Substitutions in an antibody Fv designed against an archaeal TusA family sulfurtransferase

Target, a TusA family protein: MVEVLDCKGMMCPMPIVQLAKKMRTMKVGDELELLSDDVGSREDVPSWCQRTGNQLVEAKESGGVFSYRIRKLK

Starting Fv: VH: EVQLVESGAEVVKPGASVKMSCKASGYDLEDYYTHWIKQTPGQGLEWIGAIFALLDRTSYTQKFKVKATLTSDKSSSTAYMQLSSLTSEDSAVYFCARLAKDEHNPESYWGQGTSVTVSS VL: DIVMTQSPASLTVSLGQRATISCRASKSLLKRGNNLLHWYQQRPGQPPKLLIYLASNLESGVPARFNGSGSGTDFTLNIHPVEEEDAATYYCQHSLEFPWTFGSGTKLEIK

The site combines a helical surface, where hydrophobic Ile16, Val17, Ala20 and Trp48 lie among charged residues, with loops carrying Met11, Pro13 and Asp37. CDR-H1 and CDR-H2 mainly face the helices, while CDR-H3 and CDR-L1 gather around Met11. Binder residues carry H: or L: for the heavy or light chain, target residues have no prefix, and numbering is sequential along each chain. All structures and binding effects are computed, and none has been tested experimentally. Each variant is compared with the baseline, the best design up to that point.

(1) Modeling suggests that, upon L:p.Asn34Gln, the binder gains affinity. In CDR-L1, asparagine makes no steady contact, whereas the longer glutamine grazes Met11. A salt bridge also appears between H:Glu30 and Arg24, so the benefit may be partly indirect. The variant becomes the baseline.

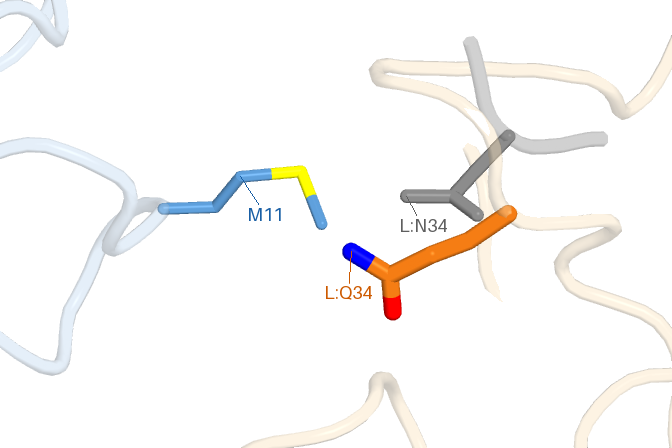
L:p.Asn34Gln beside Met11, with the old side chain gray, the new one orange and the target residue blue. Throughout, dashed lines are the polar contacts of just the one model drawn; the text counts only contacts that most of the models share.

(2) H:p.Leu54Arg is worth a look, because it is predicted to impair binding severely. This CDR-H2 leucine rests against Ile16, Val17 and Ala20, and its backbone hydrogen-bonds to Arg51. Arginine yields no reliable pose, plausibly because a hydrophobic patch accommodates its charge poorly. The baseline stands.

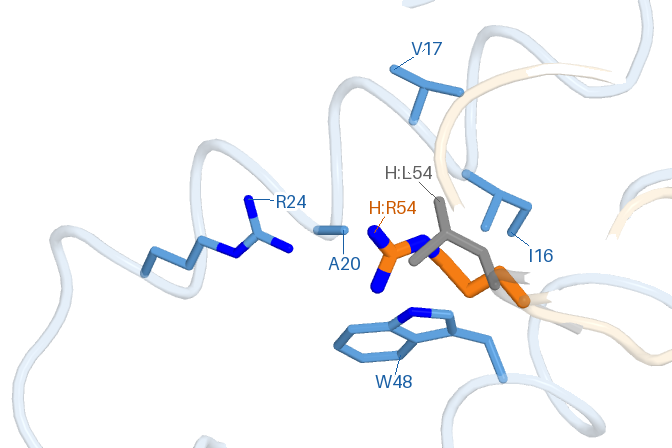
H:p.Leu54Arg with Ile16, Val17, Ala20, Arg24 and Trp48.

(3) H:p.Asn105Tyr can be regarded as a downgrade to predicted binding. The CDR-H3 asparagine brushes Met14, while tyrosine finds no lasting partner. Neighboring residues gain contacts with Met11 and Met14, but H:Tyr33 leaves Pro13, H:His104 leaves Met10, and H:Lys101 loses its hydrogen bond to the Cys12 backbone. The ring may rearrange the loop, and it is not retained.

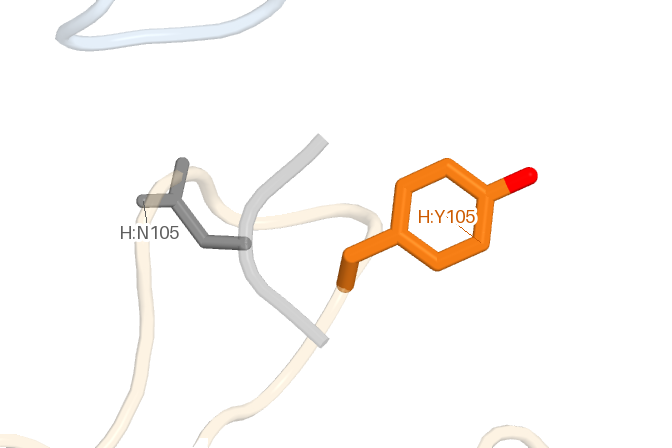
H:p.Asn105Tyr, with the old binder overlaid on the new pose and no target residue near enough to draw.

(4) Per the model, H:p.Asp31Tyr probably boosts affinity. In CDR-H1, aspartate contacts Val17 and forms a salt bridge with Arg24. Tyrosine keeps Val17, reaches Lys21 and hydrogen-bonds to Arg24, suggesting that broader packing outweighs the lost charge pair. This substitution is carried forward.

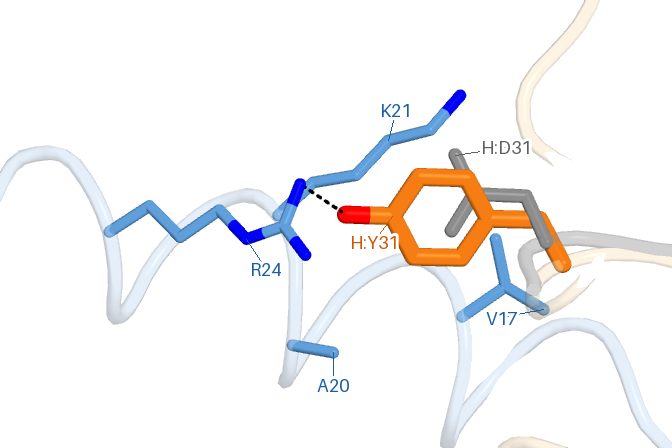
H:p.Asp31Tyr with Val17, Ala20, Lys21 and Arg24.

(5) Upon H:p.Leu54Trp + H:p.Arg57Tyr, the complex is expected to form far less readily. In the baseline, the leucine covers the hydrophobic patch and the arginine pairs with Asp44; the variant cannot be placed with confidence. Excess bulk, the lost positive charge or both could be responsible. Neither substitution is kept.

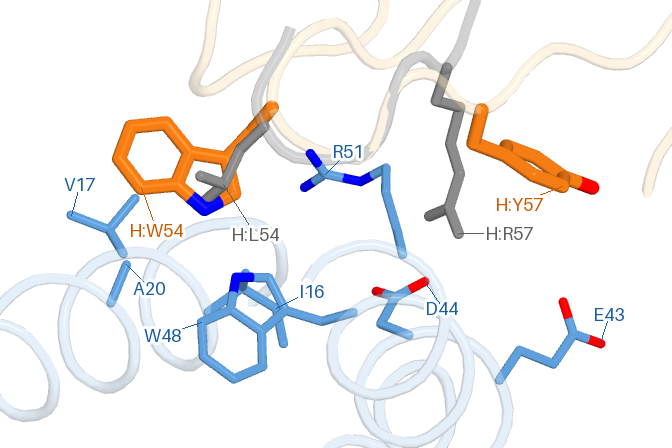
H:p.Leu54Trp + H:p.Arg57Tyr with Ile16, Val17, Ala20, Glu43, Asp44, Trp48 and Arg51.

(6) Modeling suggests that, with L:p.Gln34Tyr, the binder loses affinity. Both side chains only skim Met11, so the contacts do not explain the difference. Glutamine stays.

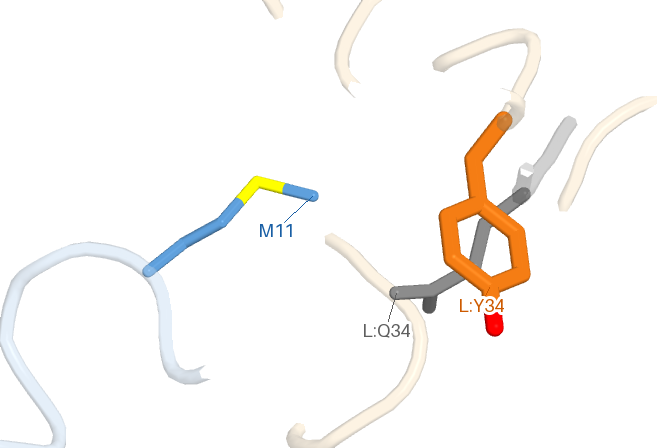
L:p.Gln34Tyr beside Met11.

(7) H:p.Leu29Phe + L:p.Arg32Lys merits attention, because it improves predicted binding. Neither residue at H:29, in CDR-H1, engages the target steadily. In CDR-L1, lysine preserves the Met11 contact and the Asp37 salt bridge, gives up a hydrogen bond to the Asp37 backbone and adds packing against Gly9. H:Arg57 also settles against Glu43. The gain cannot be assigned to either substitution alone, and both enter the baseline.

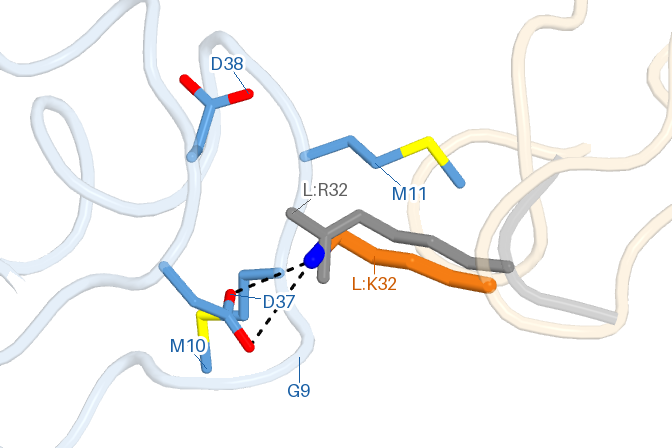
L:p.Arg32Lys with Gly9, Met10, Met11, Asp37 and Asp38.

(8) H:p.Asn105Ile amounts to a downgrade in modeled binding. The light touch on Met14 disappears, as does the hydrogen bond from H:Lys101 to Cys12. Tyrosine causes both losses too, so the small, polar asparagine may support the shape of CDR-H3. It remains in place.

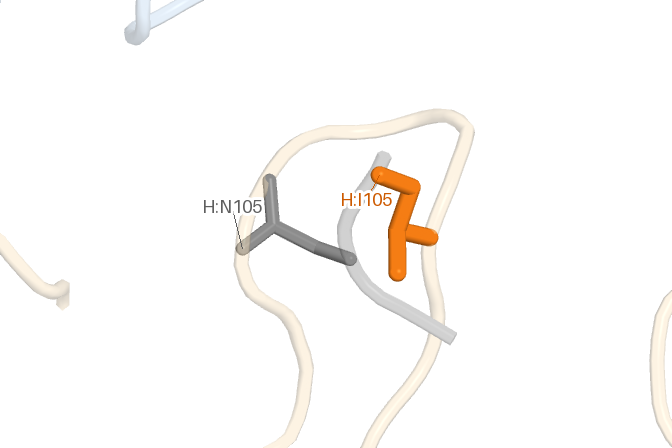
H:p.Asn105Ile, with the old binder overlaid on the new pose and no target residue near enough to draw.

(9) Per the model, H:p.Tyr31Trp + H:p.Tyr33Leu probably lowers affinity sharply. In the baseline, H:Tyr31 lies against Val17 and Lys21, and H:Tyr33 against Pro13. No dependable pose emerges once both are replaced. Tryptophan may fit poorly, or Pro13 may need its aromatic partner, but the effects are not separated. Both tyrosines are retained.

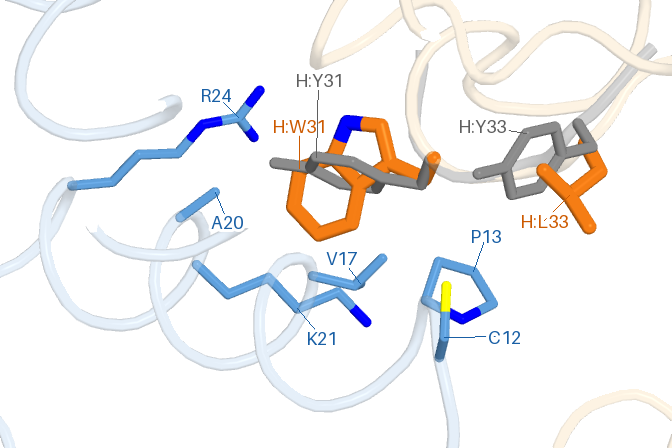
H:p.Tyr31Trp + H:p.Tyr33Leu with Cys12, Pro13, Val17, Ala20, Lys21 and Arg24.

(10) Upon H:p.Leu55Pro, the complex is predicted to form much less readily. This CDR-H2 leucine spans Ile16, Asp44, Ser47 and Trp48, of which proline reaches only Ser47. H:Phe52 also loses Ile16, and H:Leu54 loses Ile16 and Val17. Proline's short reach and constrained backbone likely disturb packing across the loop. The baseline is unchanged.

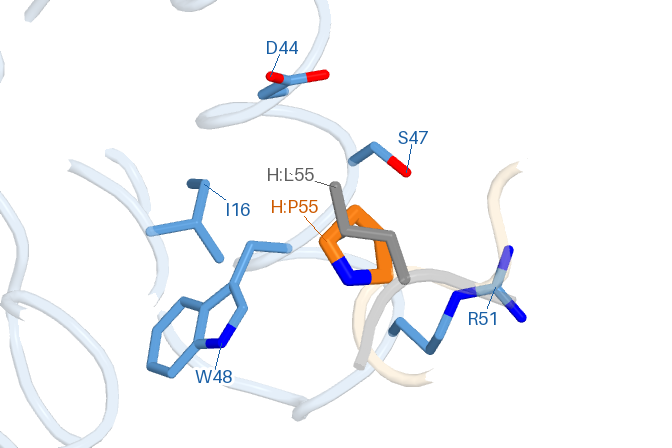
H:p.Leu55Pro with Ile16, Asp44, Ser47, Trp48 and Arg51.

(11) Modeling suggests that, upon H:p.Lys101Leu, the binder loses affinity. The CDR-H3 lysine hydrogen-bonds to the Cys12 backbone, whereas leucine, with no side-chain donor, merely brushes Cys12 and Pro13. H:Leu54 also slips off Val17. The polar link appears to matter, and lysine is kept.

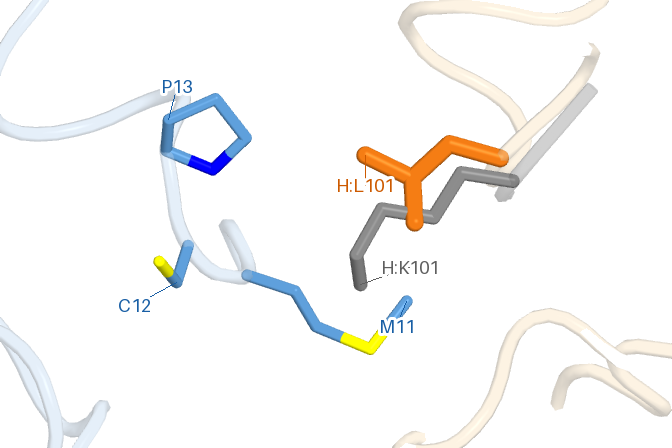
H:p.Lys101Leu with Met11, Cys12 and Pro13.

(12) H:p.Phe52Val deserves a look, because it greatly impairs computed binding. The CDR-H2 phenylalanine covers Pro13, Ile16 and Val17, and valine holds none of them. H:Leu55 gains Pro13 but loses Trp48, while H:Leu54 loses Ala20 and H:Arg57 stops packing against Glu43. Hydrophobicity without the ring's reach seems insufficient. The variant is dropped.

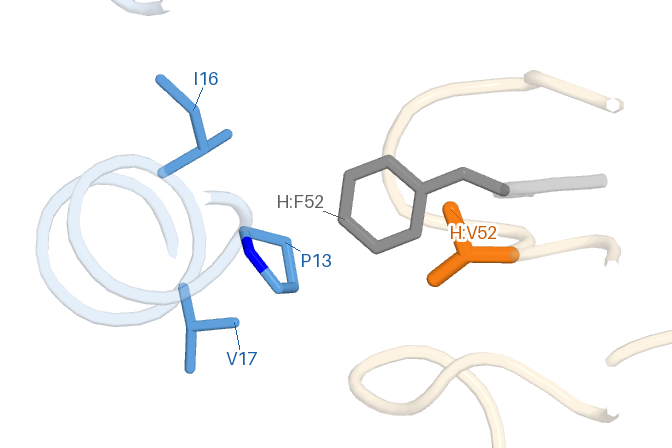
H:p.Phe52Val with Pro13, Ile16 and Val17.

(13) H:p.Phe52His can be read as a downgrade to expected binding. Histidine retains Pro13 but not Ile16 or Val17. Elsewhere, H:Tyr31 gains packing with Arg24, H:Leu54 loses Ile16, and H:Leu55 exchanges Asp44 and Trp48 for Pro13. The penalty is milder than with valine, suggesting that a smaller, polar ring does part of the job. Phenylalanine stays.

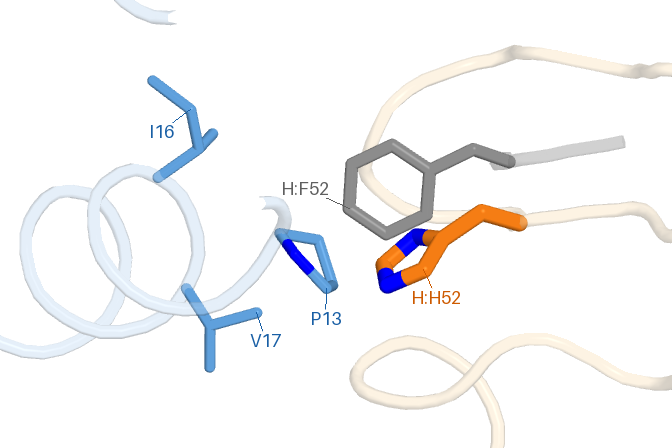
H:p.Phe52His with Pro13, Ile16 and Val17.

(14) Per the model, H:p.Tyr31Gly probably lowers affinity. Packing against Val17 and Lys21 shrinks to a faint touch on Val17, while H:Phe52 loses Ile16 and H:Leu54 loses Val17. The tyrosine may therefore help seat CDR-H2 as well as supply its own contacts. It remains in the baseline.

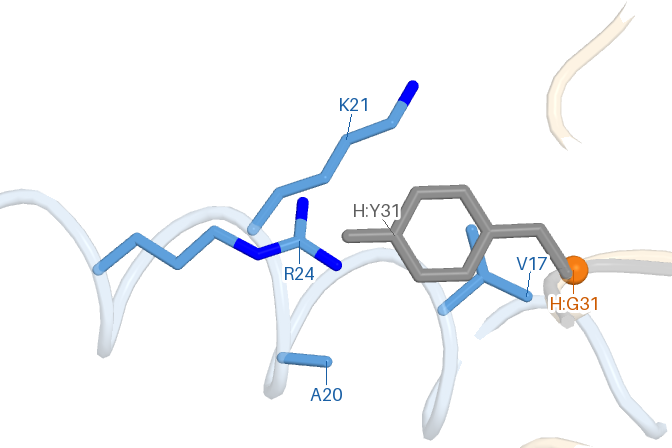
H:p.Tyr31Gly with Val17, Ala20, Lys21 and Arg24.

(15) Upon H:p.Asp102Glu, the complex is predicted to form about as readily. Either acidic side chain in CDR-H3 lies against Met11, so the extra methylene seems tolerated. A new hydrogen bond from L:Lys32 to the Met10 backbone brings no clear advantage, and aspartate is kept.

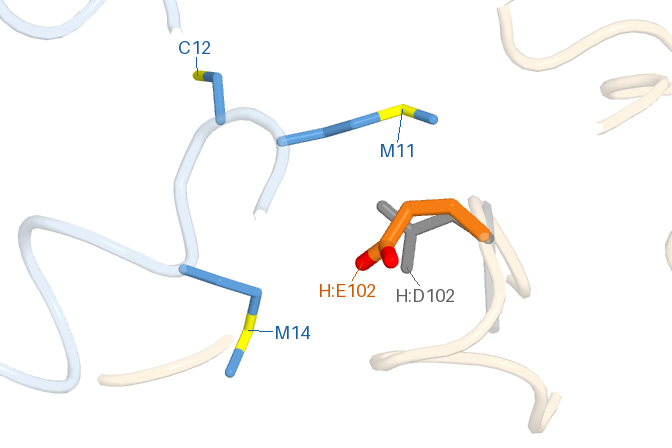
H:p.Asp102Glu with Met11, Cys12 and Met14.

The best design is variant 7, which carries H:p.Leu29Phe + H:p.Asp31Tyr + L:p.Arg32Lys + L:p.Asn34Gln. It is predicted to bind far better than the starting Fv, and its interface is modeled with confidence.

Final Fv: VH: EVQLVESGAEVVKPGASVKMSCKASGYDFEYYYTHWIKQTPGQGLEWIGAIFALLDRTSYTQKFKVKATLTSDKSSSTAYMQLSSLTSEDSAVYFCARLAKDEHNPESYWGQGTSVTVSS VL: DIVMTQSPASLTVSLGQRATISCRASKSLLKKGQNLLHWYQQRPGQPPKLLIYLASNLESGVPARFNGSGSGTDFTLNIHPVEEEDAATYYCQHSLEFPWTFGSGTKLEIK

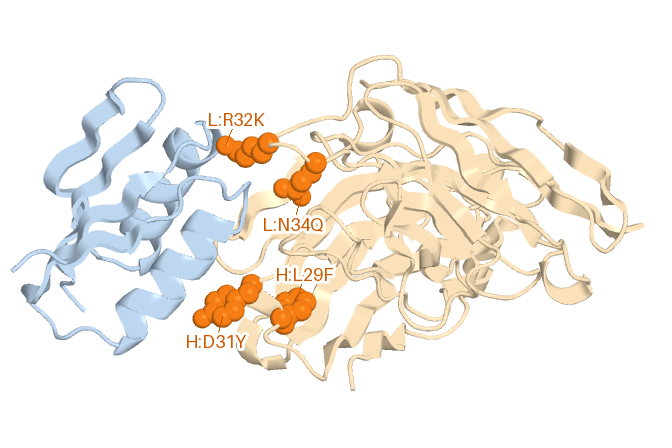
The final complex, with the target pale blue, the binder pale orange and side chains that differ from the start as orange spheres.

Against this target, the predictions favor a hydrophobic CDR-H2 centered on Ile16, with a nonpolar aromatic ring at H:52 and leucines at H:54 and H:55. Tyrosine at H:31 extends the packing over Val17 and Lys21, and H:Tyr33 covers Pro13. In the favored design, complementary charges surround this core: H:Asp56 meets Arg51, H:Arg57 meets Glu43 and Asp44, and L:Lys32 meets Asp37, although none of these is varied alone. Near the Met11 loop, the predictions prefer a hydrogen-bonding lysine at H:101, asparagine at H:105 and glutamine at L:34, and accept either acid at H:102. They disfavor arginine or proline in place of the core leucines, smaller side chains at H:52, glycine at H:31, and bulky or hydrophobic replacements at H:101, H:105 and L:34.